# Edits to an antibody Fv against a Methylothermaceae thiamine-binding protein domain-containing protein

Target, a thiamine-binding protein domain-containing protein from Methylothermaceae (possibly one domain of it): MQIQVEFSIVPIGGDPHLARDIARCQQILLEHGLHVELHAMGTNIEGDWDTVMTAIRACHQALHQAGRPRLYGVLKIVSAGDGEKPFEDKVNRVQQFMVAGAD

Starting Fv, numbered sequentially along each chain: VH: QVQLQQSGPRLVRPSQTLSLTCAISGDSISGGEDAWSWIRQSPSRGLEWLGRTLLIYELSNKYAVSVESRITVNPDTSRNQFTLQLNSVTPEDTALYYCARGSQELGSPLVFDYWGQGTLVTVSS VL: QSALTQPASVSGSPGQSITISCTGTSSDIGGGKPVHWYQQHPDKAPKVLLYETNKRPSGVSSRFSGSKSGNTASLTISGLQAEDQADYHCQSVDSDYLTVFGGGTKLTVL

Computed backbone of the complex, before any changes:
């Protein structure tokens, strides 16, 4: 089952500098063969349900092993049933409508 | 335009180390979202992925189980290239060797969108 | 010995449709892992034909299509043409997300 996820992970307590934690998560997600787009509020992920969830667990495990005792995570999930169209790039589609609005 | 140019010896004796270099133009090895792989091809085994290097936060190398005890893949960011080192070669390592880029431009860094020209390496006495 | 099984060869006549199979296990293709296809002409490096089962890169003809069911992915070439004569390779990942290829299929256009 293909899904789209907005993923965030925030250490609670400890060193407030998160860039290394986020970069390590990016590396883990990419090594699972997932499509990822980092943005200011988190990471957009597209892939198979089991692969995405396995990679997110690996992110938590890696950060705990690196000395983060507690992590706060949020996942927003979009799923589609079998035979549905591939996920569209919603940003690109909105932009196409804005340019072609005089139709 | 991305191009991968391979160099290295074409004949290696058994028990020696096979070393190949892949020079990158039109892209940077330190781009952060790409994986850089070595793949070989033989009539008996077809395409065989050997290993990759990925440099985002820290160096991450992954190797095929079949060669993991003998292989090293190293990036060289100052020369914009990466290398294959395969130790203790035997005639079964005779193959056509390719380097390849994996990029999210085709969904994920595990899809190989650009390939080197290939280097036929013979392992023989 | 490849992790993914492809027929060694297939053949077809111009204008026909042909299908090349790529069979794995429940740990790879059957476990939701992506499948990619490469076309390789003689003396050339492979070129991406399809990625993520059925997506075509820019410049790849719509005559090439892909599907996946259970442990098997399929590449279909419709309207077969002489230049389609090549080797075709499938790719996925194993349960550790290490890259694996099929054994390759030689397509002959009669």
């Amino acid at each position: 089952m293909q899904i789209q996820v907005e993923f965030s992970i925030v250490p609670i307590g400890g060193d407030p500098h998160l860039a290394r934690d986020i970069a390590r998560c990016q590396q883990i997600l990419l090594e699972h063969g997932l499509h990822v787009e980092l943005h200011a509020m988190g990471t957009n992920i597209e892939g198979d349900w089991d692969t995405v969830m396995t990679a997110i667990r690996a992110c938590h495990q890696a950060l705990h092993q690196a000395g983060r005792p507690r992590l706060y995570g949020v996942l927003k999930i979009v799923s589609a049933g079998d035979g549905e169209k591939p996920f569209e790039d919603k940003v690109n589609r909105v932009q196409q409508f804005m340019v072609a609005g005089a139709d | 335009q991305v191009q991968l140019q391979q160099s290295g010896p074409r004949l290696v004796r058994p028990s020696q180390t096979l070393s190949l270099t892949c020079a990158i133009s039109g892209d940077s090895i330190s781009g952060g979202e790409d994986a850089w792989s070595w793949i070989r091809q033989s009539p008996s085994r077809g395409l065989e992925w050997l290993g990759r290097t990925l440099l985002i936060y820290e160096l991450s190398n992954k190797y095929a189980v079949s060669v993991e005890s003998r292989i090293t893949v190293n990036p060289d960011t100052s020369r914009n290239q990466f290398t294959l080192q395969l130790n203790s070669v035997t005639p079964e390592d005779t193959a056509l060797y390719y380097c390849a880029r994996g990029s999210q431009e085709l969904g994920s860094p595990l899809v190989f969108d650009y390939w080197g020209q290939g280097t036929l390496v013979t392992v023989s006495s | 010995q490849s992790a993914l099984t492809q027929p060694a060869s297939v053949s077809g006549s111009p204008g026909q449709s042909i299908t090349i199979s790529c069979t794995g296990t429940s740990s790879d293709i059957g476990g939701g892992k992506p499948v990619h296809w490469y076309q390789q002409h003689p003396d050339k490096a492979p070129k991406v034909l399809l990625y993520e089962t059925n997506k075509r890169p820019s410049g790849v003809s719509s005559r090439f299509s892909g599907s996946k069911s259970g442990n098997t992915a399929s590449l279909t070439i419709s309207g077969l043409q002489a230049e389609d004569q090549a080797d075709y390779h499938c790719q996925s990942v194993d349960s550790d997300y290490l890259t694996v290829f099929g054994g390759g299929t030689k397509l002959t256009v009669l």

All structures and binding effects described here are computed predictions, not measurements.

1. If heavy-chain p.Glu33Tyr is introduced, binding is predicted to improve over the starting design. The CDR-H1 glutamate only grazes target Leu30, whereas tyrosine hydrogen-bonds to target Gln26 and lies against Gln26, Leu30 and Val36. An aromatic ring with a polar tip probably suits this largely nonpolar patch better than a carboxylate does. The edit is carried forward.

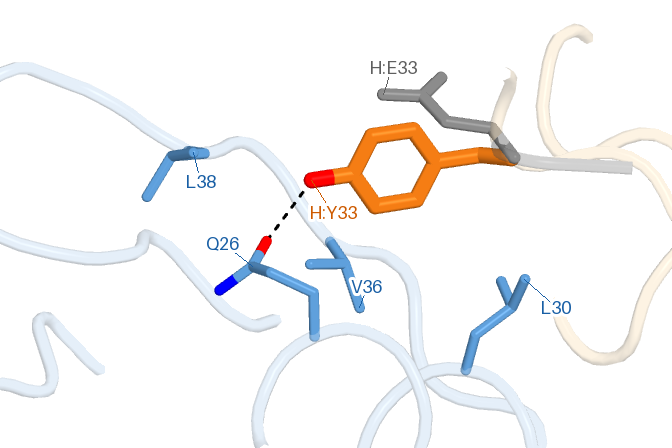
Heavy-chain p.Glu33Tyr, with the old side chain in gray, the new one in orange, and target Gln26, Leu30, Val36 and Leu38 in blue. Only one of the repeated predictions is pictured each time, with dashes for its possible hydrogen bonds; the text follows the consensus of the predictions, so the two can differ.

2. For heavy-chain p.Leu59Gly, the predicted effect on binding is about neutral. The CDR-H2 leucine has no persistent target contact, and glycine only brushes target Gln27. Heavy-chain Ser60 gains packing against target Gln27 and Glu31, but the backbones of heavy-chain Ile56, Tyr57 and Glu58 lose hydrogen bonds to Gln27. These changes may cancel, and the edit is not retained.

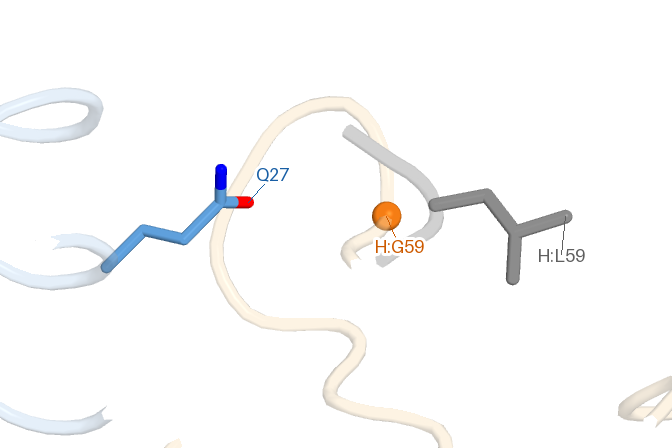
Heavy-chain p.Leu59Gly beside target Gln27.

3. If the binder takes on light-chain p.Lys33Leu, its engagement with the target is expected to be impaired. Both side chains at this CDR-L1 position make only marginal contact with target Thr51, so leucine gains little from being hydrophobic. Heavy-chain packing shows both gains and losses, which give no clear explanation. Lysine stays.

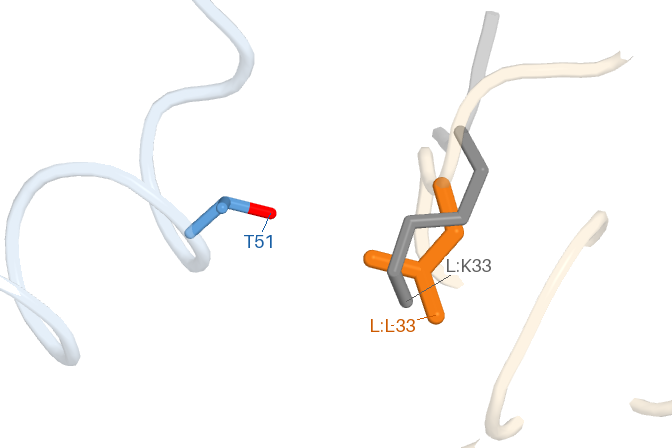
Light-chain p.Lys33Leu beside target Thr51.

4. With heavy-chain p.Gln104Thr in place, the binder is predicted to bind far more loosely. The CDR-H3 glutamine rests against target His35 and hydrogen-bonds to the Val36 backbone, while threonine keeps no lasting contact. Although polar, the shorter, branched side chain probably cannot reach the target strand. Glutamine is kept.

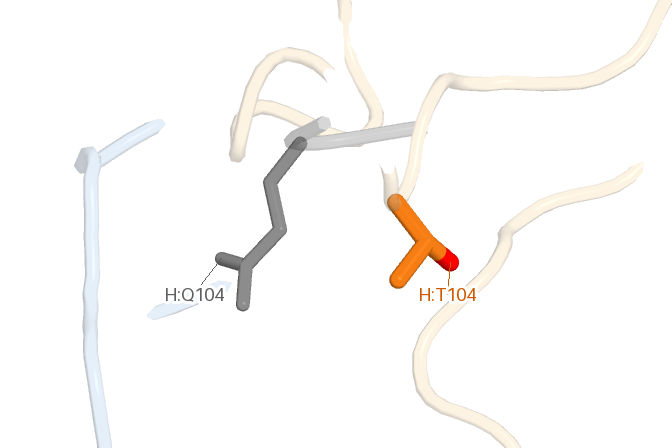
Heavy-chain p.Gln104Thr, with the earlier binder superimposed on the new pose.

5. If heavy-chain p.Pro109Gln is introduced, modelled binding improves. The CDR-H3 proline sits against target Gly33; glutamine instead hydrogen-bonds to the backbone of target Leu30, and heavy-chain Leu110 takes up contact with Gly33. An amide can donate a hydrogen bond where proline cannot. This may outweigh the loss of heavy-chain Leu54 packing against target Leu30 and of the heavy-chain Ile56 backbone bond to target Gln27. The variant becomes the best design so far.

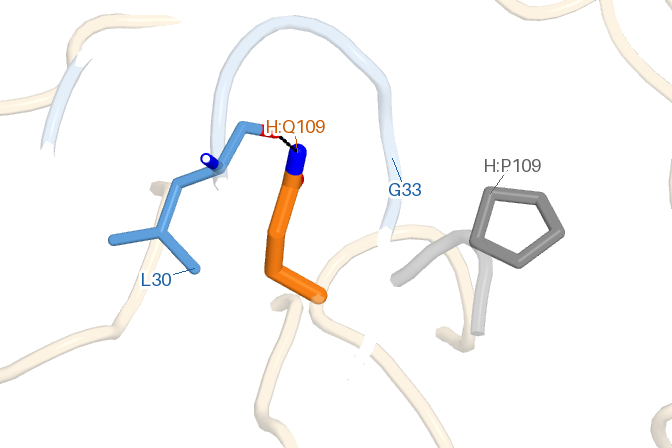
Heavy-chain p.Pro109Gln near target Leu30 and Gly33, with the earlier binder superimposed on the new pose.

6. The computed verdict on heavy-chain p.Ala35Phe is roughly neutral for binding. The CDR-H1 alanine does not consistently reach the target, whereas phenylalanine meets target Leu30, as does heavy-chain Leu54 once more. Heavy-chain Tyr57, however, loses its hydrogen bond to target Arg24, which may offset the added nonpolar contact. Alanine stays.

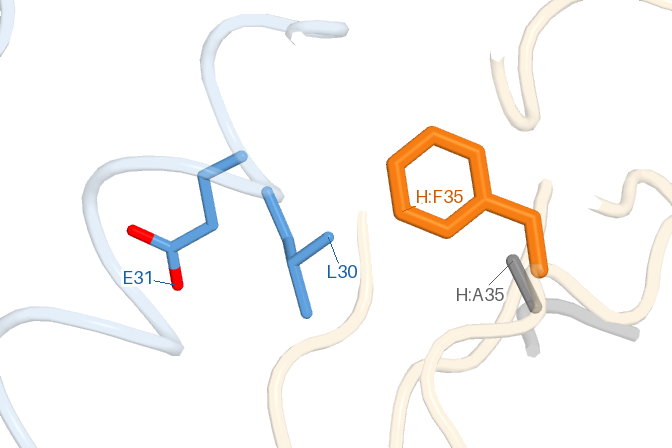
Heavy-chain p.Ala35Phe with target Leu30 and Glu31.

7. If the binder takes on heavy-chain p.Gln104Phe, its predicted engagement is severely impaired. Phenylalanine lacks the amide through which this CDR-H3 glutamine bonds to the backbone of target Val36. The variant cannot be placed reliably on the target, so its contacts are unknown and any explanation is tentative. Together with the threonine result, it suggests that both reach and hydrogen bonding matter here. The edit is dropped.

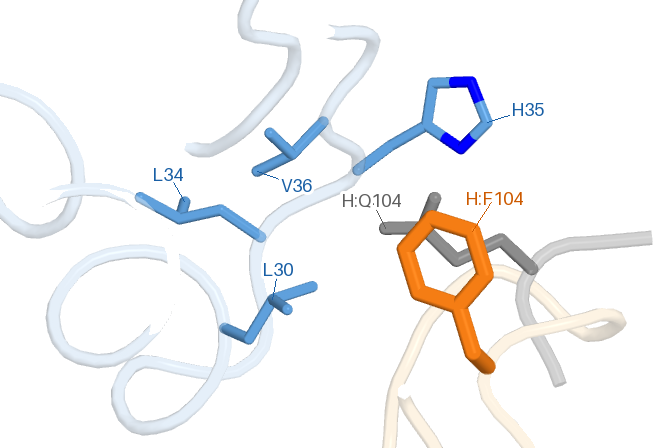
Heavy-chain p.Gln104Phe with target Leu30, Leu34, His35 and Val36.

8. Once light-chain p.Glu52Arg is made, the binder is expected to bind much more loosely. The CDR-L2 glutamate has no stable target contact, while arginine forms a salt bridge with target Glu46. Heavy-chain Gln109 gains packing against target Leu30, but heavy-chain Gln104 loses its packing against target His35. Disturbing Gln104 may cost more than the charge pair returns, although the contacts hardly explain so large a decline. Glutamate is kept.

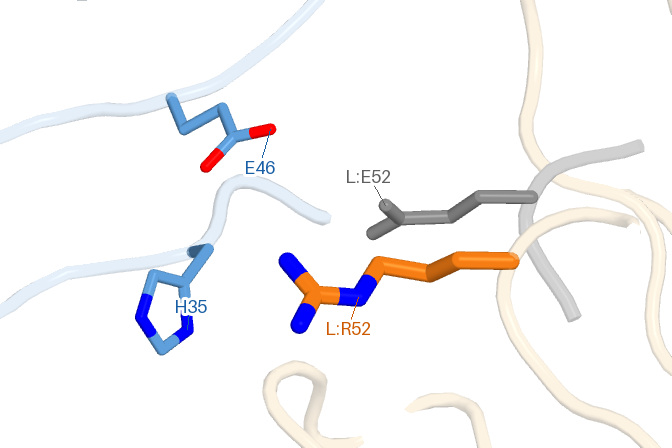
Light-chain p.Glu52Arg with target His35 and Glu46.

9. If light-chain p.Tyr97Phe is introduced, binding is predicted to stay about the same. Either ring at this CDR-L3 position lies against target His32 and Thr51, suggesting that the hydroxyl contributes little. The best design so far keeps tyrosine.

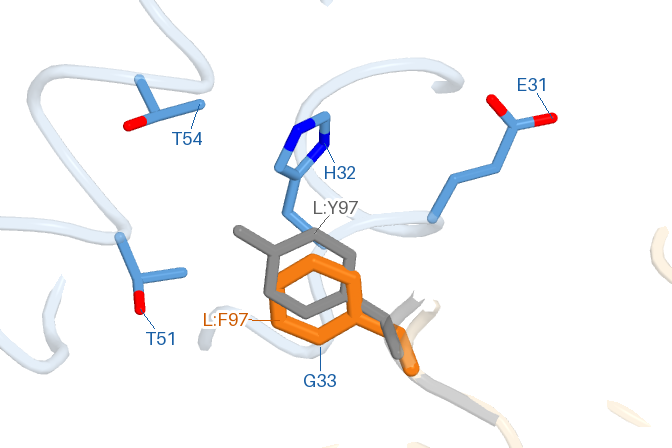
Light-chain p.Tyr97Phe with target Glu31, His32, Gly33, Thr51 and Thr54.

10. Heavy-chain p.Gly107Thr is computed to be strongly destabilizing for binding. The CDR-H3 glycine hydrogen-bonds through its backbone to target His35. With threonine, the binder takes a different pose, in which this residue only skims target Arg24. The original arrangement probably depends on the small size or backbone freedom of glycine, which is retained.

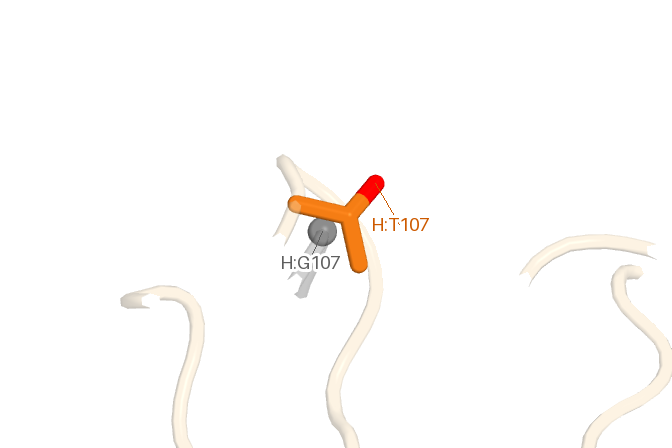
Heavy-chain p.Gly107Thr, with the earlier binder superimposed on the new pose.

11. If the binder takes on light-chain p.Gly32Arg, its modelled engagement is impaired. The CDR-L1 glycine makes glancing contact with target Asp48, and arginine does likewise with target Met1 and Asp48. No salt bridge forms despite the opposite charges, and these faint contacts do not explain the decline. The edit is set aside.

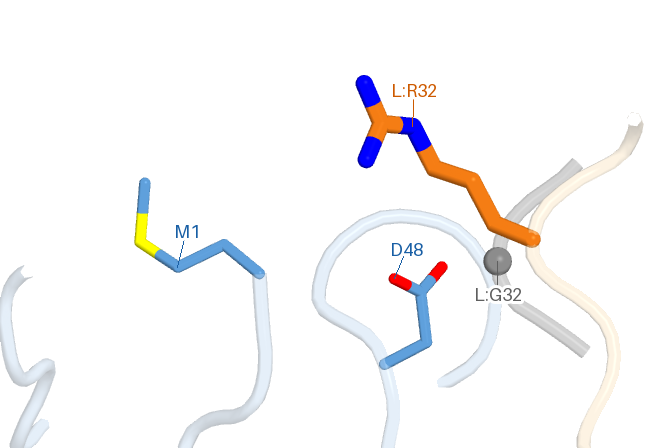
Light-chain p.Gly32Arg with target Met1 and Asp48.

12. Once heavy-chain p.Leu110Tyr is made, the binder is predicted to hold the target far more loosely. Tyrosine keeps the CDR-H3 leucine's contact with target Gly33 and adds a hydrogen bond to the target Glu31 backbone, so the contacts alone do not account for the result. The larger, more polar side chain may carry a steric or desolvation cost beside this target loop. Leucine stays.

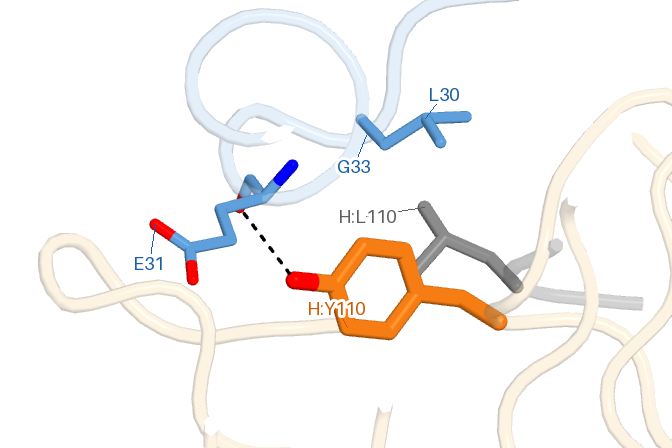
Heavy-chain p.Leu110Tyr with target Leu30, Glu31 and Gly33.

13. If heavy-chain p.Tyr33Leu is introduced, binding is expected to weaken greatly. Leucine still meets target Leu30 but loses the tyrosine's hydrogen bond to target Gln26 and its contact with Val36. Extra CDR-H3 packing against target Leu30 and Gly33 does not compensate. With glutamate also disfavored, the position appears to reward a ring and a polar tip together. Tyrosine is kept.

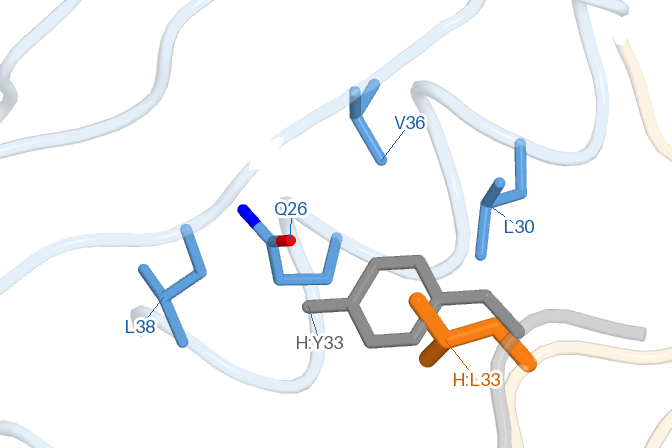
Heavy-chain p.Tyr33Leu with target Gln26, Leu30, Val36 and Leu38.

14. For heavy-chain p.Leu59Gly, now made alongside heavy-chain Gln109, the predicted effect on binding is stabilizing. Leucine has no sustained target contact, whereas the glycine backbone hydrogen-bonds to target Gln27. Heavy-chain Leu54, Ile56 and Ser60 gain packing against target Leu30, Gln26 and Glu31, respectively, so glycine may let CDR-H2 settle against the helix. Only heavy-chain p.Pro109Gln separates this design from variant 2, suggesting that the effect depends on context. The edit is carried forward.

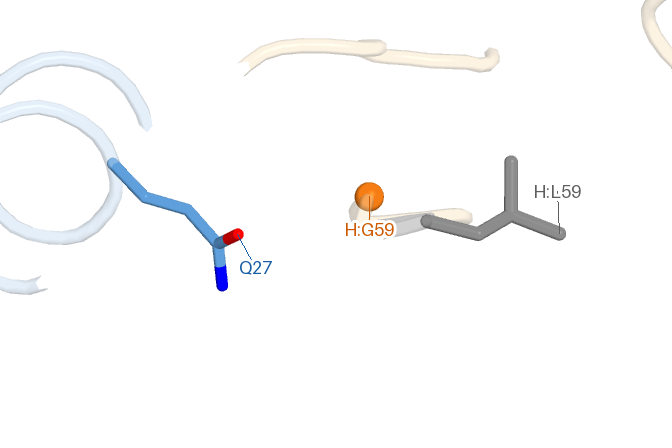
Heavy-chain p.Leu59Gly with target Gln27.

15. If the binder takes on heavy-chain p.Ile56Pro, its engagement is predicted to be greatly impaired. The CDR-H2 isoleucine lies across target Gln26, Gln27 and Leu30, and proline maintains none of these contacts. Heavy-chain Tyr57 also loses packing against target Arg20 and Arg24, and heavy-chain Glu58 loses its backbone bond to target Gln27. Proline's constrained backbone probably distorts the loop. Isoleucine stays.

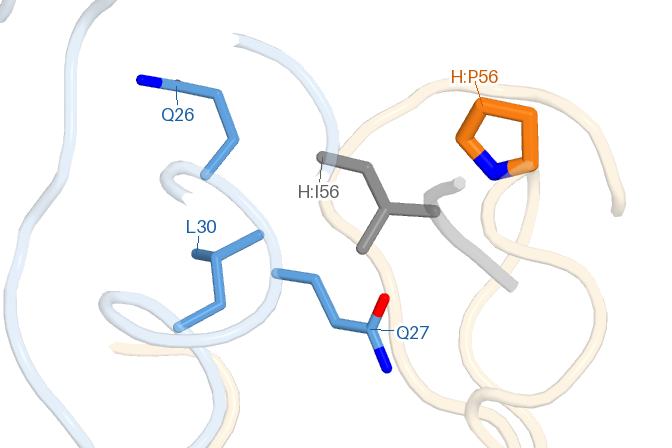
Heavy-chain p.Ile56Pro with target Gln26, Gln27 and Leu30.

16. Once light-chain p.Tyr97Phe is made in the best design so far, which now carries heavy-chain Gly59, the binder is expected to bind much as before. Contacts with target His32 and Thr51 again persist without the hydroxyl. The edit is not carried forward.

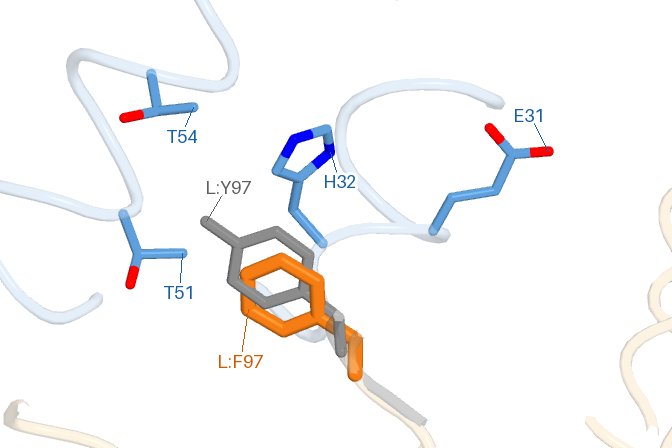
Light-chain p.Tyr97Phe with target Glu31, His32, Thr51 and Thr54.

17. If heavy-chain p.Ser60Gly is introduced, computed binding weakens sharply. The CDR-H2 serine fits against target Gln27 and Glu31 and hydrogen-bonds to Glu31, while glycine holds no regular contact. Heavy-chain Gly59 also loses its bond to target Gln27, and heavy-chain Tyr57 its packing against target Arg20. Serine probably anchors a loop that two consecutive glycines leave too flexible, and it is retained.

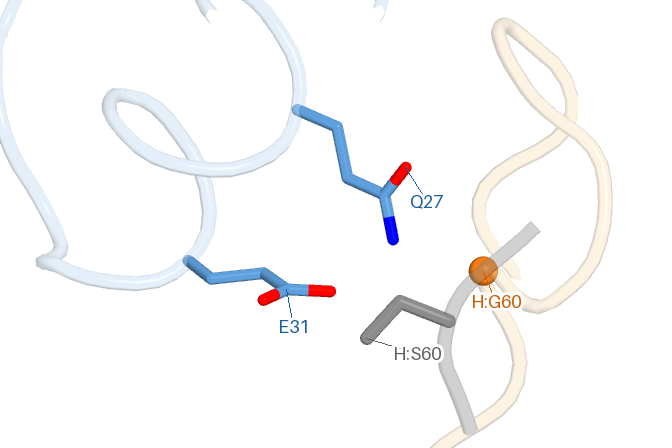
Heavy-chain p.Ser60Gly with target Gln27 and Glu31.

The best design overall is variant 14, heavy-chain p.Glu33Tyr + p.Leu59Gly + p.Pro109Gln. It is predicted to bind far better than the starting design, with moderate confidence in the modelled interface.

Final sequence: VH: QVQLQQSGPRLVRPSQTLSLTCAISGDSISGGYDAWSWIRQSPSRGLEWLGRTLLIYEGSNKYAVSVESRITVNPDTSRNQFTLQLNSVTPEDTALYYCARGSQELGSQLVFDYWGQGTLVTVSS VL: QSALTQPASVSGSPGQSITISCTGTSSDIGGGKPVHWYQQHPDKAPKVLLYETNKRPSGVSSRFSGSKSGNTASLTISGLQAEDQADYHCQSVDSDYLTVFGGGTKLTVL

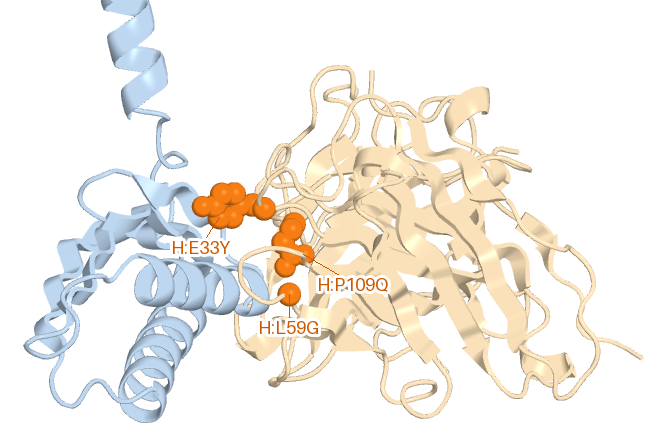
The final complex, with the target in pale blue, the binder in pale orange and the side chains that differ from the start as orange spheres.

The predictions favor a binder whose heavy chain covers the target helix from Arg20 to His32 and the loop and strand that follow, through Val36. On the helix, they favor tyrosine at heavy-chain position 33, where it bonds to target Gln26 and spans Leu30 and the strand residue Val36. In CDR-H2, nonpolar heavy-chain Leu54 and Ile56 cover target Leu30, and aromatic heavy-chain Tyr57 lies along target Arg20, Ala23, Arg24 and Gln27. The small, polar heavy-chain Ser60 bonds to target Glu31, while heavy-chain Gly59 offers its backbone to target Gln27 and is favored once heavy-chain Gln109 is present.

In CDR-H3, the predictions favor long amide side chains at heavy-chain positions 104 and 109, which reach the target backbone at Val36 and Leu30, together with glycine at 107 and leucine at 110. Light-chain position 97 accepts either tyrosine or phenylalanine against target His32 and Thr51.

In the heavy chain, the predictions disfavor glutamate or leucine at 33, proline at 56, glycine at 60, threonine or phenylalanine at 104, threonine at 107 and tyrosine at 110. At the light-chain edge of the interface, they disfavor arginine at 32 or 52 and leucine at 33. An added salt bridge or hydrogen bond does not by itself ensure better predicted binding, so each new contact is best weighed against what the rest of the interface loses.